Scientist: The target is a PilT protein domain protein from Thermoproteota.

Target sequence: MSRRGLRLLLDTSFLLPVLGFETSQRVMRALPRLAGHELYYSEISLLEALWKIVKVLRGRPAGDIQRVVEGVQAIRDSMSHAPMTAEAVEQAIRMYMMGHRDMVDNLLYSIALANNLTLLTIDDSLVEFIRRHKLPEEHITTPEEL

Starting antibody Fv: VH: EVKLEESGGGLVQPGGSMKLSCAASGFNSNSFVIDWVRQSPEKGLEWVAEILRFGIYIAIHYAESVKGRFTVSRDDSKSSVYLQMNSLRAEDTGIYYCSGGPLEYWGQGTLVTVSA VL: QVVLTQSPGIMSASPGEKVTITCSASSSVGAVYWFQQKPGTSPKLWIYSTSNLASGVPARFRGSGSGTSYSLTISRMEAEDAATYYCQQDFYEPPTFGGGTKLEIK

Backbone model:
């Protein structure tokens, strides 16, 4: 293998395509580069994805719901689960108290840290927060670094 | 071990058709990408098409220069990707590579010559 | 589409000489990739994500840059480094390659 293999925890943006929803070109163009890495998911990201999806699905045919169900099954069958541990909860709360108010992002980063994974995200403000507060940068990455 | 091998190249007249094969083994069945890239003295390396699988998401994309004339397909049972080329033109002449990873693993290439 | 312009198109370097090859993008990209190709062979991934050396690439190679300006540098030219080098971007569809730089040994 010519490239370093990573253990990637996918943020919500990277799970949406599996559930049938296209996102930004930054995410969609990066999907090929996920090949060769170990992929992890958190149920926190699934919950966030479902909130976004139900707002789009309002008034749509039941067939669209079935595609989402199949996508969730595919995620559970093809990716490894990253559990929310007590250590991750503590770290996420500390990030909130340090000024980062997006608890989904706080939890995802903290789950990655506690499980020795690397969070893949397009949230540049989260990346900047991690760097500014000198939190471990080896547990967060962006598509540009793949 | 990842292994890629192209086949099916040769001589063809303008307007003709040809089908290339890419035998691709050693890839993760849940997440893979195969690109067709061609090379000629006039244009250098040129991306032609891509098939991506990411979970249940499948996408196929084509370069504008080949859209409508070329079709990518996959046969999972044979671990193969195909490039069907129709309405061939002189400018389609070149060495065609299949590549995976993306662009990390390359086959040896197969020569396609489009000439009257 | 994003056009990648490599400079120079052809160059020669003596053993031990520092070599720099440039890749200029028509609009800002997030990273570039570099490929080495020798006659009669397939391209090889050489540098990924701007600055990471692919497995087996000698430490004398370095990649750098950001935005629209990228480079590949060889600190001390070796005979085996004679090859054609291509840069590539895959952040905007379609993925595009530079025109190549043919590097020859004197």
């Amino acid at each position: 293998m010519s490239r370093r293999g990573l253990r990637l925890l996918l943020d919500t943006s990277f799970l949406l395509p599996v559930l049938g929803f296209e996102t930004s070109q930054r995410v969609m163009r990066a999907l090929p580069r996920l090949a060769g890495h170990e992929l992890y998911y958190s149920e926190i990201s699934l919950l966030e994805a479902l909130w976004k999806i139900v707002k789009v699905l309002r008034g749509r045919p039941a067939g669209d719901i079935q595609r989402v169900v199949e996508g969730v099954q595919a995620i559970r069958d093809s990716m490894s689960h990253a559990p929310m541990t007590a250590e991750a909860v503590e770290q996420a709360i500390r990030m909130y108290m340090m000024g980062h108010r997006d608890m989904v992002d706080n939890l995802l980063y903290s789950i990655a840290l506690a499980n020795n994974l690397t969070l893949l995200t397009i949230d540049d403000s989260l990346v900047e927060f991690i760097r500014r507060h000198k939190l471990p940068e080896e547990h967060i990455t962006t598509p540009e670094e793949l | 071990e990842v292994k890629l091998e192209e086949s099916g190249g040769g001589l063809v007249q303008p307007g003709g058709s040809m089908k290339l094969s890419c035998a691709a083994s050693g890839f993760n069945s849940n997440s893979f990408v195969i690109d067709w890239v061609r090379q000629s003295p006039e244009k250098g390396l040129e991306w032609v098409a891509e098939i991506l699988r990411f979970g249940i998401y499948i996408a196929i994309h084509y370069a504008e220069s080949v859209k409508g004339r070329f079709t990518v397909s996959r046969d999972d049972s044979k671990s193969s990707v195909y490039l069907q080329m129709n309405s061939l033109r002189a400018e389609d002449t070149g060495i065609y590579y299949c590549s995976g990873g993306p662009l990390e693993y390359w086959g040896q290439g197969t020569l396609v010559t489009v000439s009257a | 589409q994003v056009v990648l312009t490599q400079s120079p198109g052809i160059m020669s370097a003596s053993p031990g000489e520092k070599v720099t090859i440039t890749c200029s993008a028509s609009s800002s990209v997030g990273a570039v990739y570099w490929f080495q190709q020798k006659p009669g062979t397939s391209p090889k991934l050489w540098i990924y994500s701007t600055s990471n050396l692919a497995s087996g690439v000698p430490a004398r190679f370095r990649g750098s840059g950001s935005g629209t300006s990228y480079s590949l540098t060889i600190s001390r030219m070796e005979a085996e480094d004679a090859a054609t080098y291509y840069c590539q971007q895959d952040f905007y569809e379609p993925p595009t390659f530079g025109g190549g730089t043919k590097l020859e040994i004197k």

None of these binders has been made or tested; all structures and binding effects are predictions.

Is the interaction likely to be reinforced by mutating LC serine 49 to histidine, numbering sequentially along each chain?

Colleague: No, it is likely to be badly undermined. LC Ser49 hydrogen-bonds to the backbone of target Glu144 and rests against Glu145. Histidine leaves no reliable binding pose, perhaps because its ring cannot fit so close to the target's C-terminus.

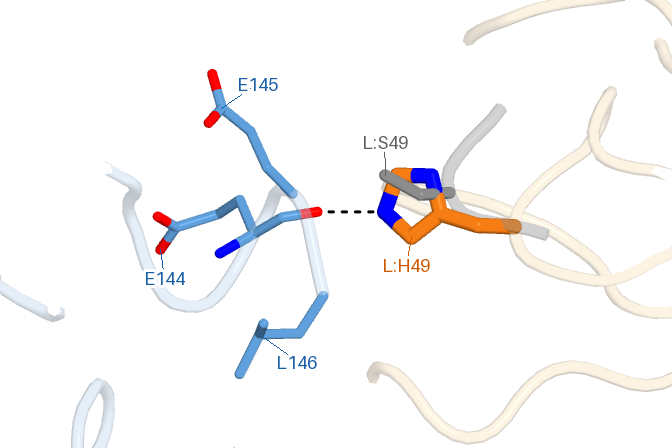
LC serine 49 to histidine near target Glu144, Glu145 and Leu146, with the old side chain gray, the new one orange and target residues blue. In every panel, a dashed line is a polar contact in that particular model; some don't hold up in repeat predictions, and the text doesn't count them.

Scientist: Does LC aspartate 90 to tryptophan strengthen binding?

Colleague: No, predicted binding gets much weaker. LC Asp90 forms a salt bridge with target Arg29, and its backbone hydrogen-bonds to target Arg33. With tryptophan, the antibody cannot be placed with confidence. Lost charge and added bulk could both contribute.

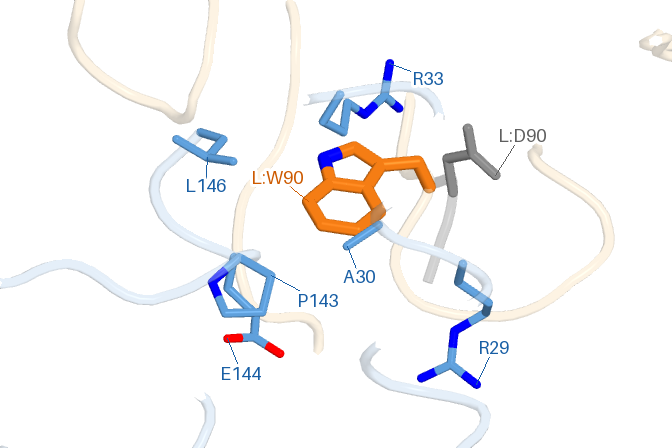
LC aspartate 90 to tryptophan, with target Arg29, Arg33 and Glu144.

Scientist: Does HC proline 102 to lysine tend to improve or spoil binding?

Colleague: It is predicted to spoil it severely. HC Pro102, in CDR-H3, sits against target Pro32 and Arg33. Lysine keeps the Pro32 contact and a backbone hydrogen bond to target Arg3, but loses Arg33, and the salt bridge from HC Glu50 to target Arg29 also goes. A flexible, positive side chain probably suits these arginines poorly.

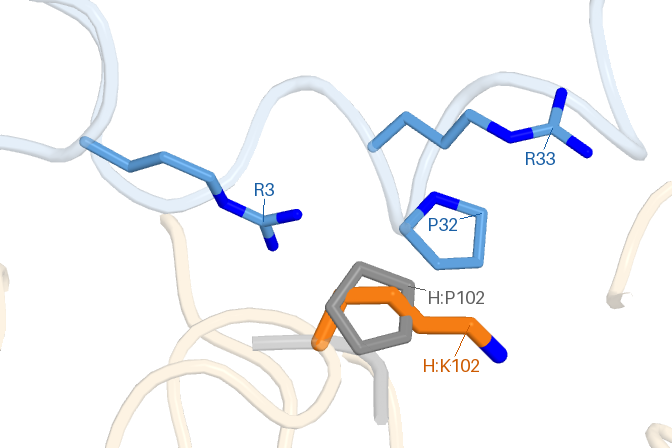
HC proline 102 to lysine, with target Arg3, Pro32 and Arg33.

Scientist: Is LC tyrosine 33 to phenylalanine likely to reinforce the interaction?

Colleague: No, it likely leaves it as is. The tyrosine hydrogen-bonds to target Arg33 and the backbone of target Leu146. Phenylalanine loses those bonds but lies against Arg33, while LC Ser49 picks up the Leu146 backbone, which may compensate. The parent sequence keeps tyrosine.

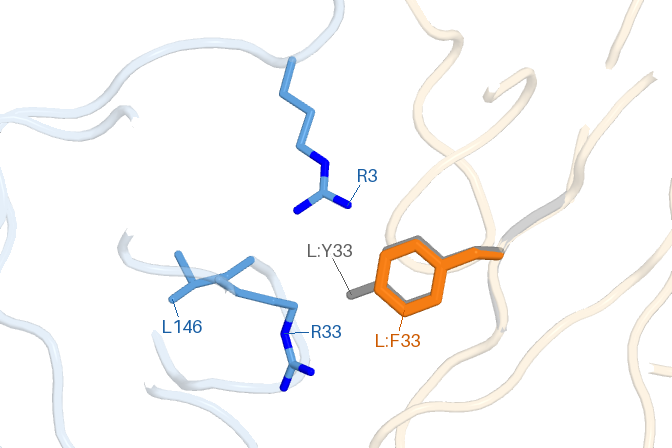
LC tyrosine 33 to phenylalanine, with target Arg3, Arg33 and Leu146.

Scientist: Does the next mutation, HC isoleucine 56 to arginine, strengthen binding?

Colleague: No, modelled binding falls sharply. HC Ile56, in CDR-H2, covers target Val18, Gly71 and Ala74, and arginine yields no dependable pose. This nonpolar patch presumably offers little to offset burying a charge.

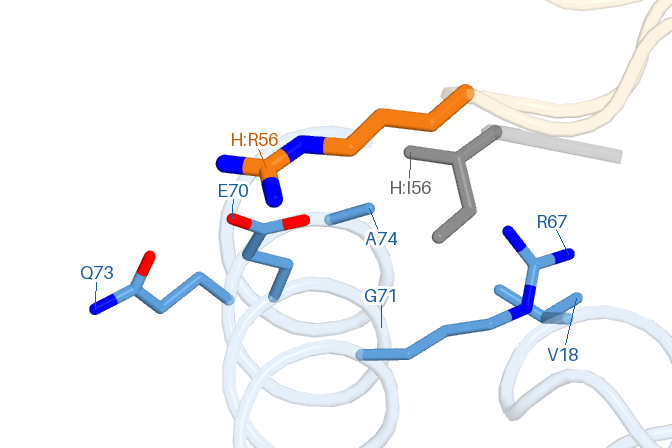
HC isoleucine 56 to arginine, laid onto the earlier design's pose, with target Val18, Arg67, Gly71 and Ala74.

Scientist: Does HC serine 31 to asparagine help or hurt?

Colleague: It is predicted to help. The serine only grazes target Leu34 and Ala35, whereas the longer asparagine hydrogen-bonds to the Leu34 backbone, plausibly anchoring CDR-H1. HC Ile56 also gains contact with target Arg67 and Glu70, and HC Tyr57 with target Pro17. This becomes the parent sequence.

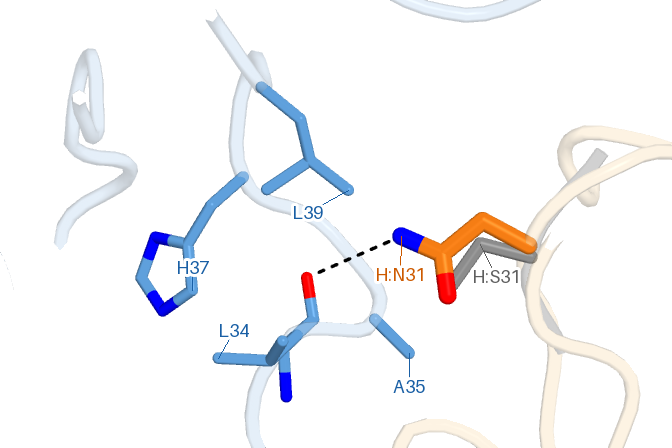
HC serine 31 to asparagine, with target Leu34, Ala35, His37 and Leu39.

Scientist: Is that new parent's interaction likely to be reinforced by HC proline 102 to isoleucine?

Colleague: No, it is likely to be greatly undermined. Proline's fit against target Pro32 and Arg33 gives way to an uncertain pose. Since uncharged isoleucine fares badly too, charge alone seems not to explain the lysine trial. Proline's compact ring, or its restraint on the loop, may be what matters.

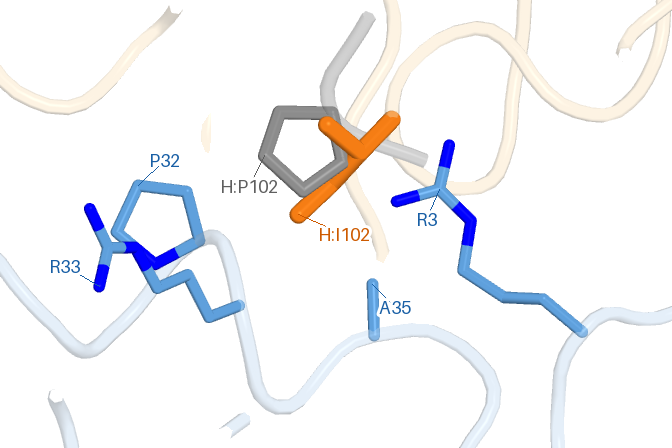
HC proline 102 to isoleucine, with target Arg3, Pro32, Arg33 and Ala35.

Scientist: Does HC glutamate 50 to lysine strengthen binding?

Colleague: No, computed binding is far weaker. The salt bridge to target Arg29 disappears, the lysine merely brushes target Pro32, and neighbouring CDR-H2 contacts shift. Reversing the charge probably turns attraction to Arg29 into repulsion.

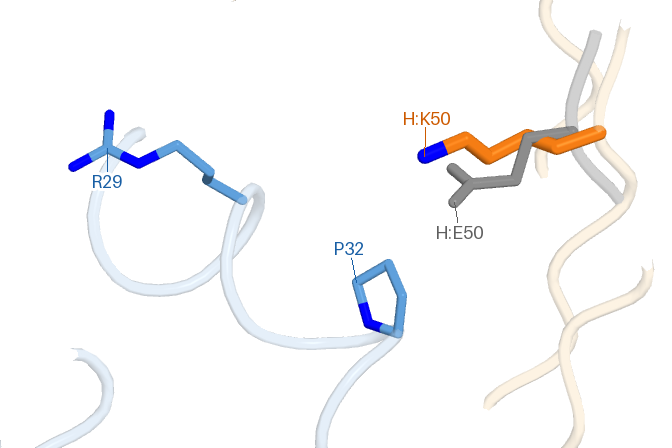
HC glutamate 50 to lysine, with target Arg29 and Pro32.

Scientist: Would LC glutamate 93 to leucine tend to improve or spoil binding?

Colleague: It is expected to improve it. Despite its charge, the glutamate hardly engages target Gln25 or Arg29. Leucine settles against Arg29, perhaps using the hydrocarbon part of that side chain while HC Glu50 and LC Asp90 satisfy its charge. Farther away, LC Trp46 and LC Ala54 gain contact with target Met1. Leucine joins the parent sequence.

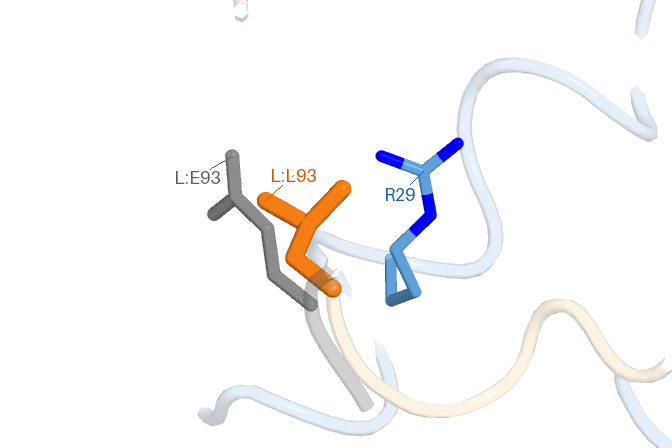
LC glutamate 93 to leucine, with target Arg29.

Scientist: Is HC asparagine 31 to leucine likely to reinforce the interaction?

Colleague: No, it likely undermines it heavily. Leucine touches target Leu34, Ala35 and Leu39, but its side chain cannot hydrogen-bond to the Leu34 backbone. Contacts with target Ala74 and Met1 are lost elsewhere. Taken with serine, this suggests the site rewards a polar group long enough to reach the backbone. Asparagine stays.

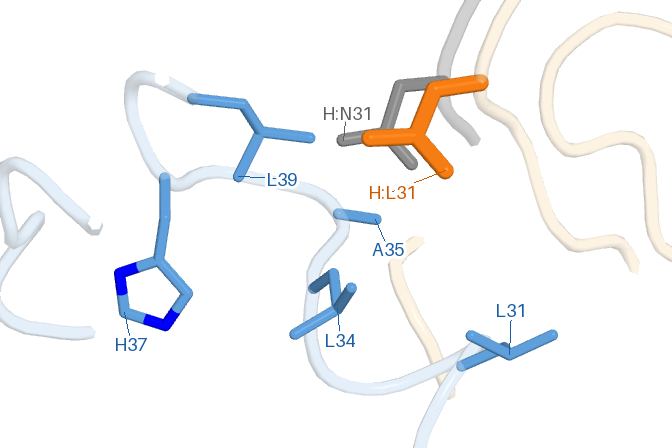
HC asparagine 31 to leucine, with target Leu31, Leu34, Ala35 and Leu39.

Scientist: Does HC tyrosine 57 to leucine make binding stronger?

Colleague: No, predicted binding gets weaker. The tyrosine spans target Pro17, Met28 and Leu31, which leucine scarcely reaches, and the Ala74 and Met1 contacts go here too. Being hydrophobic is apparently not enough without the ring's length and breadth.

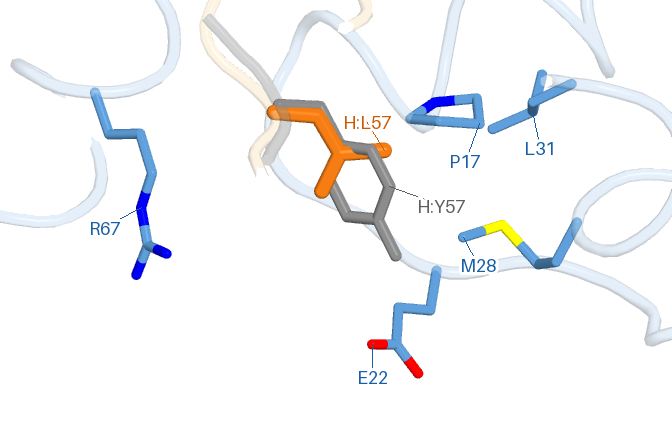
HC tyrosine 57 to leucine, with target Pro17, Met28 and Leu31.

Scientist: Does HC glycine 55 to leucine tend to improve or spoil binding?

Colleague: The prediction is that it improves it. Glycine has no consistent contact with the target, whereas leucine nestles among target Val18, Ala74, Ile75, Ser78 and Met79. HC Phe54 gives up Met79, but filling this largely hydrophobic space seems to outweigh that. The mutation is carried forward.

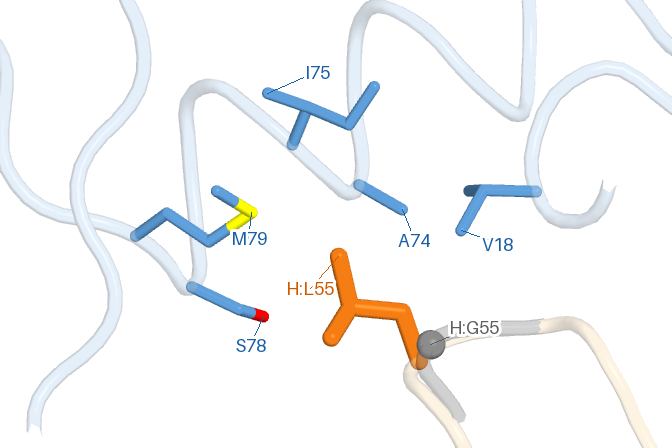
HC glycine 55 to leucine, with target Val18, Ala74, Ile75, Ser78 and Met79.

Scientist: Is the interaction likely to be reinforced by LC phenylalanine 91 to isoleucine?

Colleague: No, it is likely about unchanged. Phenylalanine lies against target Arg33 and Glu144, with a backbone hydrogen bond to target Gln25. Isoleucine keeps Gln25 and Glu144 but loses Arg33, as does LC Tyr33, while LC Ala31 gains Glu144. The ring seems dispensable, though the parent sequence retains it.

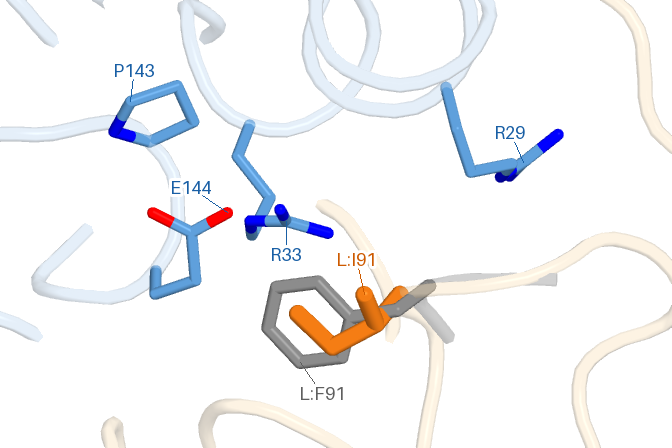
LC phenylalanine 91 to isoleucine, with target Arg29, Arg33 and Glu144.

Scientist: Does LC phenylalanine 91 to asparagine strengthen binding?

Colleague: No, predicted binding stays about the same. Asparagine only skims the target residues that phenylalanine contacts, but LC Asp90 gains a salt bridge with target Arg33, possibly making up the difference. With isoleucine also tolerated, this looks like a permissive position. Phenylalanine stays.

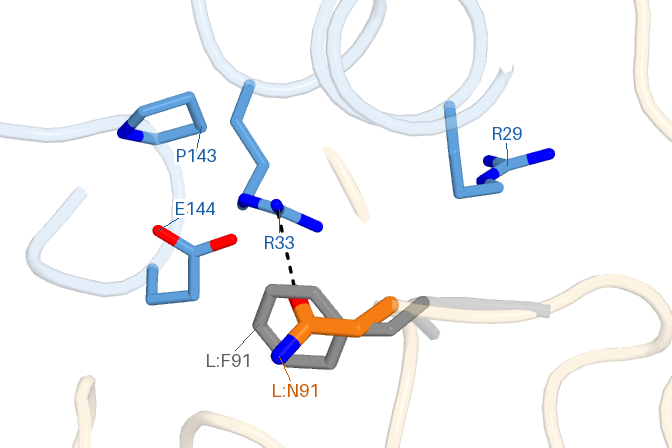
LC phenylalanine 91 to asparagine, with target Arg29, Arg33 and Glu144.

Scientist: Which design comes out best overall?

Colleague: The one combining HC serine 31 to asparagine, LC glutamate 93 to leucine and HC glycine 55 to leucine. It is predicted to bind far better than the starting antibody, with a confidently modelled interface.

Its sequence is: VH: EVKLEESGGGLVQPGGSMKLSCAASGFNSNNFVIDWVRQSPEKGLEWVAEILRFLIYIAIHYAESVKGRFTVSRDDSKSSVYLQMNSLRAEDTGIYYCSGGPLEYWGQGTLVTVSA VL: QVVLTQSPGIMSASPGEKVTITCSASSSVGAVYWFQQKPGTSPKLWIYSTSNLASGVPARFRGSGSGTSYSLTISRMEAEDAATYYCQQDFYLPPTFGGGTKLEIK

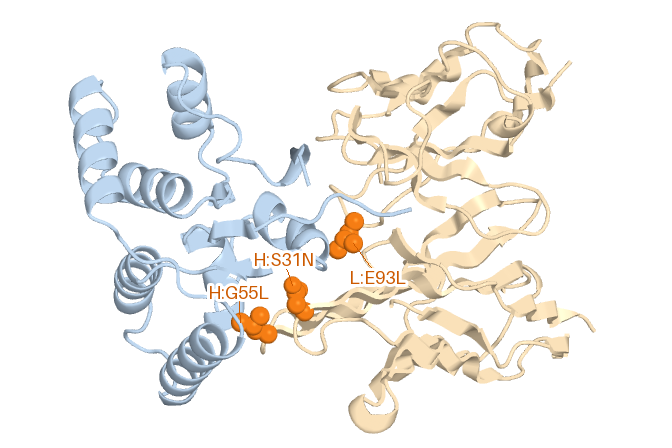
The whole final complex, with the target pale blue, the binder pale orange and side chains that differ from the start as orange spheres.

Scientist: So what does this target want from a binder?

Colleague: The predictions favor hydrophobic CDR-H2 side chains over the surface around target Val18, Leu31 and Ala74: HC Phe54, Leu55 and Ile56, with a broad ring at HC 57. Around target Arg29, they favor acids at HC 50 and LC 90, with leucine alongside at LC 93. They also favor proline at HC 102 against target Pro32 and Arg33, asparagine at HC 31 for the target Leu34 backbone, and a small serine at LC 49. Each gain comes where the original residue made little or no contact, and there is latitude at LC 91 and for losing the LC Tyr33 hydroxyl.

They argue against positive charges at HC 50, 56 and 102, bulky rings at LC 49 and 90, and exchanging HC Asn31, Tyr57 or Pro102 for a branched hydrophobic side chain.